A binding site rich in lysine and glutamate poses a chemical problem: its flexible, charged side chains are well solvated, and a partner must repay the cost of displacing that water. The site studied here, on the ATP-dependent zinc metalloprotease YME1L1-like from Laurasiatheria, mixes such residues with hydrophobic ones across helices and loops. The binder was a 125-residue nanobody.

Target sequence: MQVTVPRPDVKGGTEILKWYLNKIKFDQSVDPEIIARGTVGFSGAELENLVNQAVLKAAVDEKEMVTMKELEFSKDKILIGHECRSMEIDNKNKTITAYHESGHTI

Starting nanobody: QVQLVESGGGVVQPGRSLRLSCAASGSVSSILSMGWYRQAPGKQRELVASIEIRLPLTNYADSVKGRFTISRDNSKNTMYLQMNSLKPEDTAVYYCYAEVAIGVRLGMPETEDYWGQGTQVTVSS

Every structure and binding outcome described here came from computation, not experiment. Residues are numbered sequentially along each chain, without an antibody numbering scheme. Each step altered the parent sequence, meaning the best design up to that point. Initially, the binder's CDR2 loop lay against target residues from Glu15 to Pro32, while CDR3 met target Lys23, Ile24 and Lys25.

## Step 1: Position 109

Pro109→Gln replaced a CDR3 proline that rested against target Lys23 and Ile24. Carrying this substitution, the modelled complex appeared far more stable than that of the parent sequence, and it was kept.

Gln109 retained both contacts, reached target Lys25 and formed a main-chain hydrogen bond with the backbone of target Lys23. Proline lacks an amide hydrogen and restricts backbone geometry, so its removal probably allowed the two chains to pair.

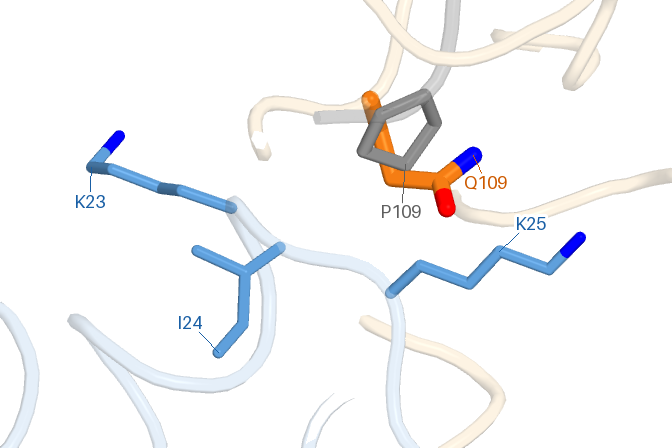
Pro109→Gln beside target Lys23, Ile24 and Lys25, with the old binder laid onto the new pose, the old side chain gray, the new one orange and target residues blue. Dashes in these pictures mark polar contacts in a single prediction; the description keeps to bonds found in a majority of the models.

## Step 2: Position 106

Leu106→Thr changed a CDR3 residue that only grazed target Val55. The resulting nanobody was predicted to be a looser binder than the parent sequence and was dropped.

Thr106 made no consistent contact with the target. Even marginal hydrophobic cover may have been useful, or the β-branched threonine may have altered the loop's shape.

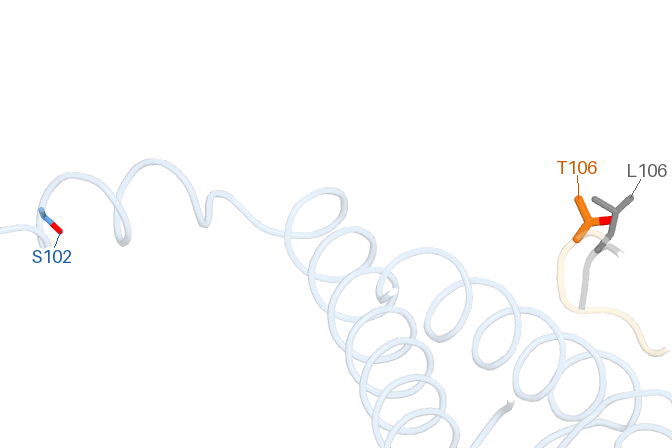
Leu106→Thr, shown with target Ser102.

## Step 3: Positions 54, 55 and 57

Arg54→Ser/Leu55→Val/Leu57→Val shortened three CDR2 side chains. Arg54 had hydrogen-bonded to the backbone of target Asn22 and Ile24 and leaned on Phe26. Leu55 had nestled among target Lys18, Leu21, Phe26 and Pro32, its backbone bonding to Asn22, while Leu57 had covered target Glu15 and Trp19. Against the parent sequence, the variant lost heavily on predicted affinity and was discarded.

It could not be placed reliably on the target. The shorter side chains probably surrendered both hydrogen bonds and packing, although their shares could not be separated.

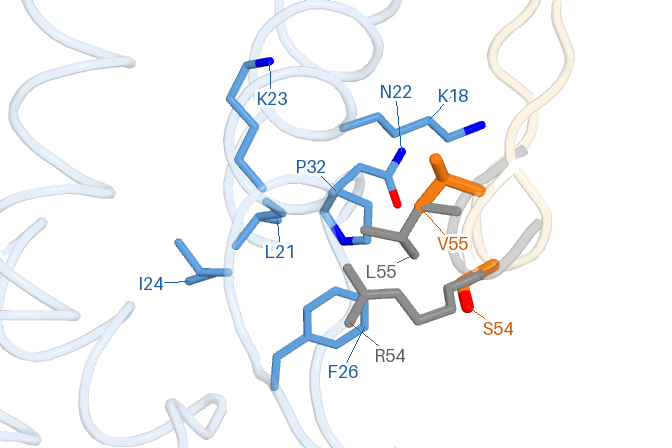
Arg54→Ser/Leu55→Val laid onto the earlier design's pose, near target Lys18, Leu21, Asn22, Ile24, Phe26 and Pro32.

## Step 4: Positions 102, 108 and 109

Ile102→Thr/Met108→Phe/Gln109→Leu altered CDR3. Ile102 had no persistent target contact, Met108 lay against target Lys23 and Ile24, and Gln109 held the contacts gained in step 1. Given these substitutions, binding was expected to improve, and all three entered the parent sequence.

Thr102 still made no lasting contact, while Phe108 bridged target Ile24 and Val55. Leu109 lost target Lys25 but kept its other contacts, including the main-chain bond, which therefore did not require glutamine. Binder Arg54 also gained a bond to the backbone of target Leu21. An aromatic ring between two aliphatic residues was a plausible benefit, but no substitution was tested alone.

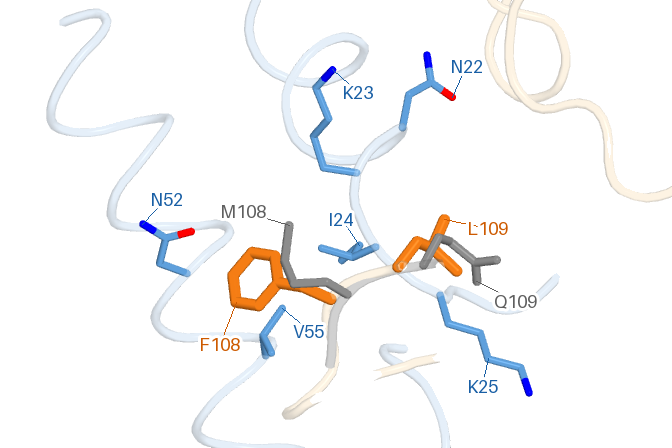
Met108→Phe/Gln109→Leu near target Lys23, Ile24, Lys25 and Val55.

## Step 5: Position 55

Leu55→Asn placed an amide where leucine had met target Lys18, Leu21, Phe26 and Pro32. With it, the computed complex appeared much less stable, and the parent sequence stood.

No dependable binding pose emerged. Asparagine is close to leucine in size but polar, and this largely hydrophobic patch probably could not compensate it for shedding water.

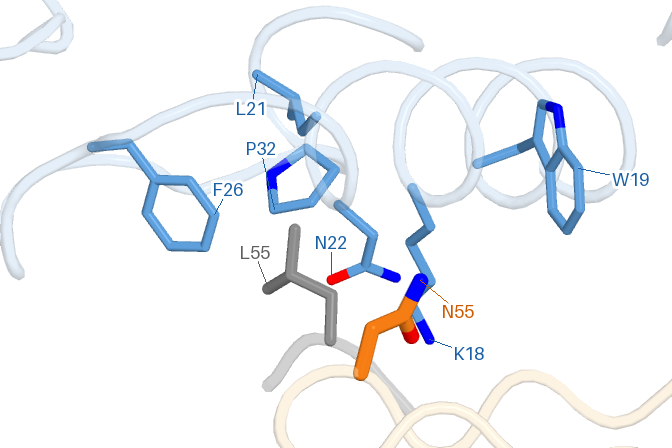
Leu55→Asn laid onto the earlier design's pose, among target Lys18, Leu21, Phe26 and Pro32.

## Step 6: Positions 54, 55 and 109

Arg54→Thr/Leu55→Tyr/Leu109→Pro involved both loops. Arg54 had bonded to the backbone of target Leu21, Asn22 and Ile24, Leu55 had occupied the hydrophobic patch, and Leu109 had paired with target Lys23. This combination was modelled as a far looser binder than the parent sequence and was rejected.

Its position on the target was uncertain. Threonine lacks arginine's reach, tyrosine may have crowded the patch, and proline restored the constraint removed in step 1, so any of them could have contributed.

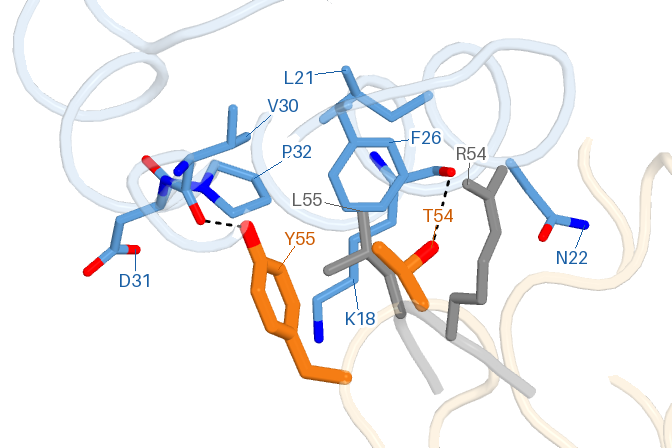
Arg54→Thr/Leu55→Tyr near target Lys18, Leu21, Asn22, Phe26 and Pro32.

## Step 7: Position 55

Leu55→Phe offered a larger hydrophobic side chain to leucine's partners, target Lys18, Leu21, Phe26 and Pro32. The variant trailed the parent sequence in predicted affinity and was set aside.

Phe55 kept every contact and added target Val30, while binder Leu57 reached target Lys18. However, the backbone of binder Pro56 lost its hydrogen bond to that lysine. The ring may have displaced the loop enough to outweigh the extra packing.

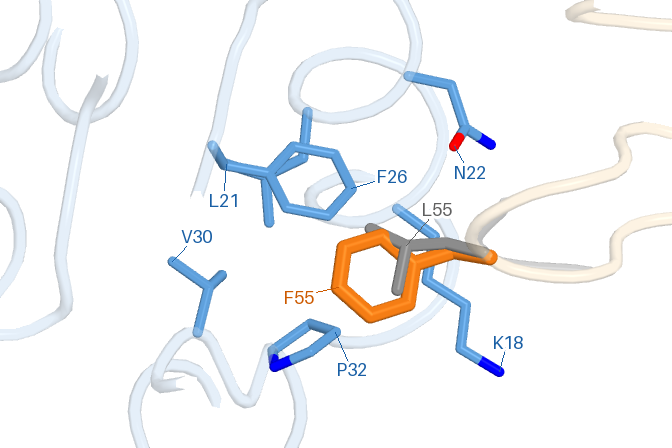
Leu55→Phe among target Lys18, Leu21, Phe26, Val30 and Pro32.

## Step 8: Positions 52, 55 and 56

Glu52→Ser/Leu55→Tyr/Pro56→Glu changed the CDR2 residues that had, respectively, touched target Asn22, filled the hydrophobic patch and bonded to target Lys18. Expected binding was greatly diminished, and none was retained.

The model found no convincing arrangement for the complex. Tyr55 was shared with step 6, making its bulk and hydroxyl suspect, but losing the proline could also have loosened the loop.

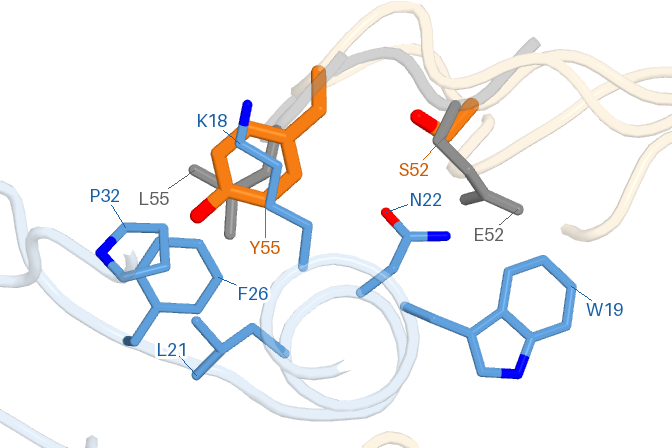
Glu52→Ser/Leu55→Tyr near target Lys18, Trp19, Leu21, Asn22, Phe26 and Pro32.

## Step 9: Position 55

Leu55→Val removed one carbon from the side chain lying among target Lys18, Leu21, Phe26 and Pro32. The modelled complex appeared far less stable than that of the parent sequence, so leucine stayed.

Val55 touched target Lys18, Asn22 and Phe26 and kept its backbone bond, and binder Leu57 again reached target Lys18. Contact with target Leu21 and Pro32 disappeared, however. Together with the asparagine and phenylalanine results, this suggested that the patch required both hydrophobicity and a particular shape.

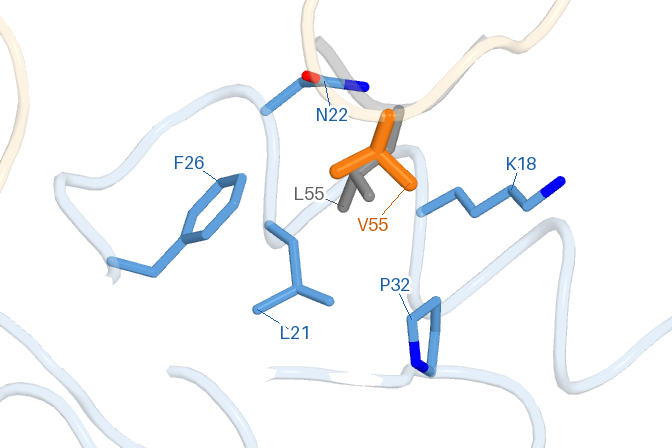
Leu55→Val with target Lys18, Leu21, Asn22, Phe26 and Pro32.

## Step 10: Positions 52, 57 and 101

In Glu52→Leu/Leu57→Val/Ala101→Glu, the original Glu52 had touched target Asn22, Leu57 had covered target Glu15 and Trp19, and Ala101 in CDR3 had no regular partner. The prediction was for a looser binder than the parent sequence, which remained in place.

Leu52 added target Trp19, Val57 exchanged that tryptophan for target Lys18, and Glu101 only brushed target Lys25. Binder Phe108 and Leu109 gained target Asn52 and Lys25, respectively, while binder Leu55 lost its bond to target Asn22. Poorer cover of the tryptophan from position 57 was one possible cause among several.

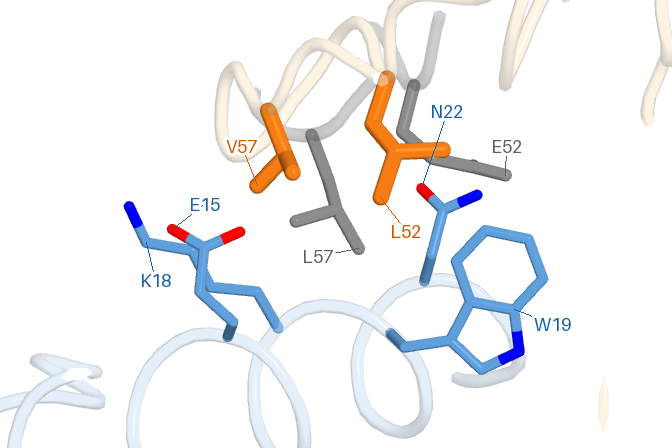
Glu52→Leu/Leu57→Val near target Glu15, Lys18, Trp19 and Asn22.

## Step 11: Positions 52, 54 and 57

Glu52→Arg/Arg54→Leu/Leu57→Phe replaced the glutamate beside target Asn22, the arginine bonded to the target backbone and the leucine on target Glu15 and Trp19. On computed affinity, the variant fell far behind the parent sequence and was abandoned.

No trustworthy pose was obtained. Leucine cannot donate arginine's side-chain hydrogen bonds, and Arg52 brought positive charge toward a lysine-rich surface. As in steps 3 and 6, the effect of losing Arg54 was not isolated.

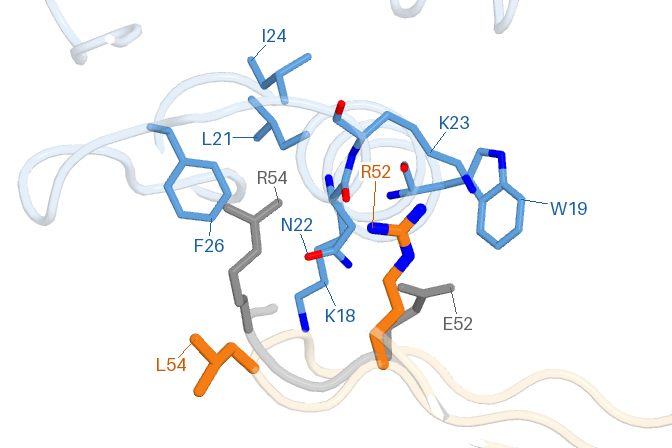
Glu52→Arg/Arg54→Leu laid onto the earlier design's pose, near target Lys18, Leu21, Asn22, Lys23, Ile24 and Phe26.

## Step 12: Position 57

Leu57→Lys introduced a charge where leucine had rested on target Glu15 and Trp19. Given this substitution, the model expected sharply diminished binding, and it was not adopted.

Lys57 touched only target Trp19 and formed no salt bridge with Glu15, despite their opposite charges. Leucine's compact nonpolar surface probably suited this helix better, and nearby target Lys18 may have repelled the new charge.

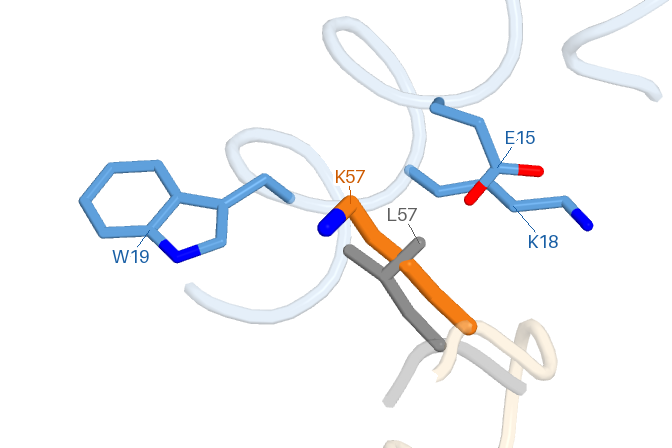
Leu57→Lys beside target Glu15, Lys18 and Trp19.

## Step 13: Position 52

Glu52→Gln neutralized the side chain next to target Asn22. The computed complex appeared about as stable as before, and the parent sequence kept glutamate.

Gln52 still touched target Asn22 and bonded to the backbone of target Lys18. As in step 10, binder Phe108 and Leu109 gained contacts while Leu55 lost its hydrogen bond. These changes may have balanced, and the negative charge seemed dispensable.

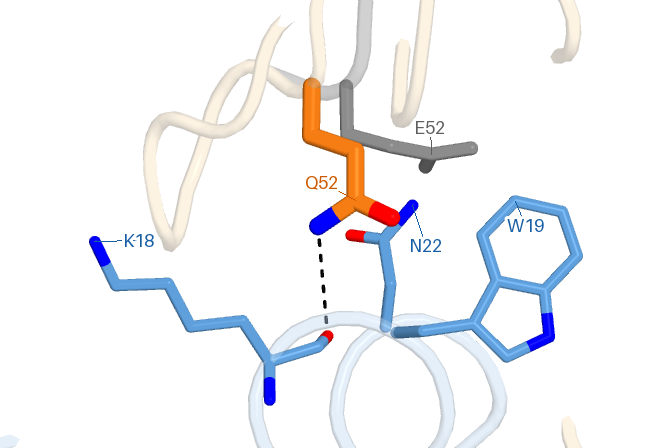
Glu52→Gln beside target Lys18, Trp19 and Asn22.

## Step 14: Position 107

Gly107→Tyr added a side chain to a CDR3 position that had only skimmed target Ile24, Lys25 and Val55. The result was predicted to bind more tightly and became the parent sequence.

Tyr107 lay against target Val55, Ala58, Ala59, Lys63, Glu64 and Met65. Its hydroxyl hydrogen-bonded to the backbone of target Ala58 and Lys63, and its main chain paired with that of target Lys25. Tyrosine probably suited this junction of helix and loop because the ring covered nonpolar surface while the tip satisfied backbone polar groups.

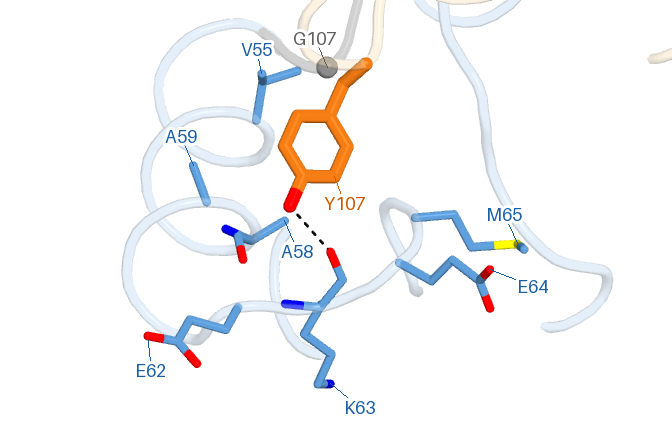
Gly107→Tyr against target Val55, Ala58, Ala59, Lys63, Glu64 and Met65.

## Step 15: Position 56

Pro56→Leu replaced the CDR2 proline whose backbone bonded to target Lys18. Against the parent sequence, the variant lost by a wide margin on predicted affinity and was not kept.

Leu56 scarcely reached target Lys18, and the backbone bond of binder Leu55 switched from target Asn22 to Lys18. This rearrangement suggested that proline's rigidity, apparently a hindrance at 109, held CDR2 in a favorable shape.

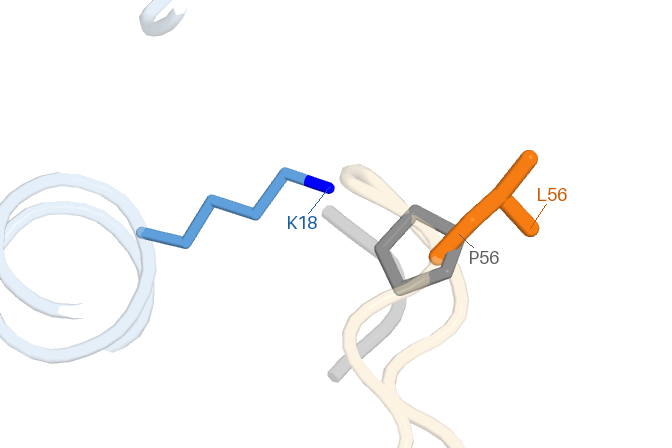
Pro56→Leu beside target Lys18.

## Step 16: Position 107

Tyr107→Lys exchanged the ring spanning target Val55 to Met65 for a flexible, charged chain. Binding was expected to diminish, so tyrosine remained.

Lys107 kept the hydrogen bonds to target Lys25 and Lys63 and touched target Val55 and Glu64. It lost the bond to target Ala58 and the packing against Ala58, Ala59, Lys63 and Met65. A narrow chain apparently could not replace the ring's broad surface.

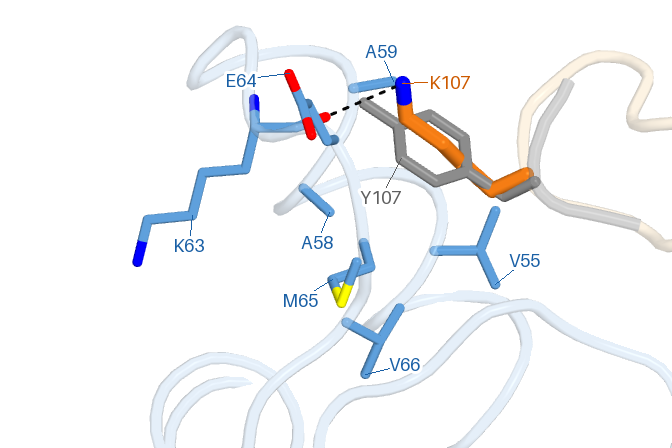
Tyr107→Lys near target Val55, Ala58, Ala59, Lys63, Glu64 and Met65.

## The design and its site

The best design came from step 14 and carried Ile102→Thr/Gly107→Tyr/Met108→Phe/Pro109→Leu. Its interface was modelled with confidence, and its predicted binding far exceeded that of the starting nanobody.

Final nanobody: QVQLVESGGGVVQPGRSLRLSCAASGSVSSILSMGWYRQAPGKQRELVASIEIRLPLTNYADSVKGRFTISRDNSKNTMYLQMNSLKPEDTAVYYCYAEVATGVRLYFLETEDYWGQGTQVTVSS

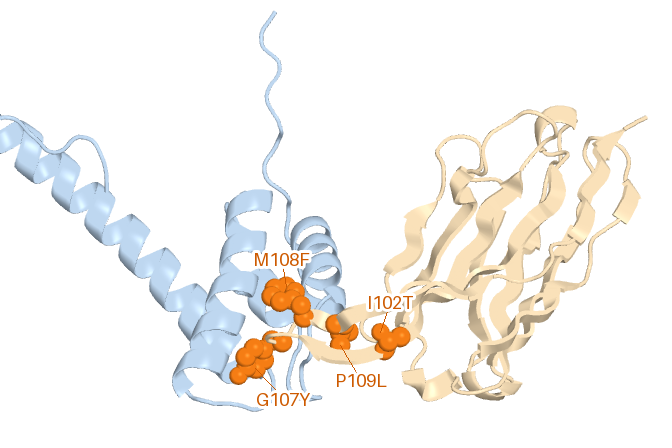
The whole final complex, with the target pale blue, the binder pale orange and side chains differing from the start as orange spheres.

In CDR2, the predictions favored leucine at 55 to fit target Lys18, Leu21, Phe26 and Pro32, proline at 56 to shape the loop, and leucine at 57 to cover target Trp19. Arg54, a long hydrogen-bond donor to the target backbone, also appeared worth keeping, although it was only replaced in combinations. Position 52 accepted glutamate or glutamine.

In CDR3, they favored leucine over threonine at 106, tyrosine at 107 to combine packing with hydrogen bonds, and a residue at 109 whose main chain could pair with target Lys23. Phenylalanine at 108, between target Ile24 and Val55, had support only as part of a group.

The changes to avoid, by these predictions, were a smaller, bulkier or polar residue at 55, loss of proline at 56, proline at 109, and lysine at 57 or 107. Despite its many charges, this target appeared to reward chiefly well-fitted nonpolar surface and hydrogen bonds to its backbone.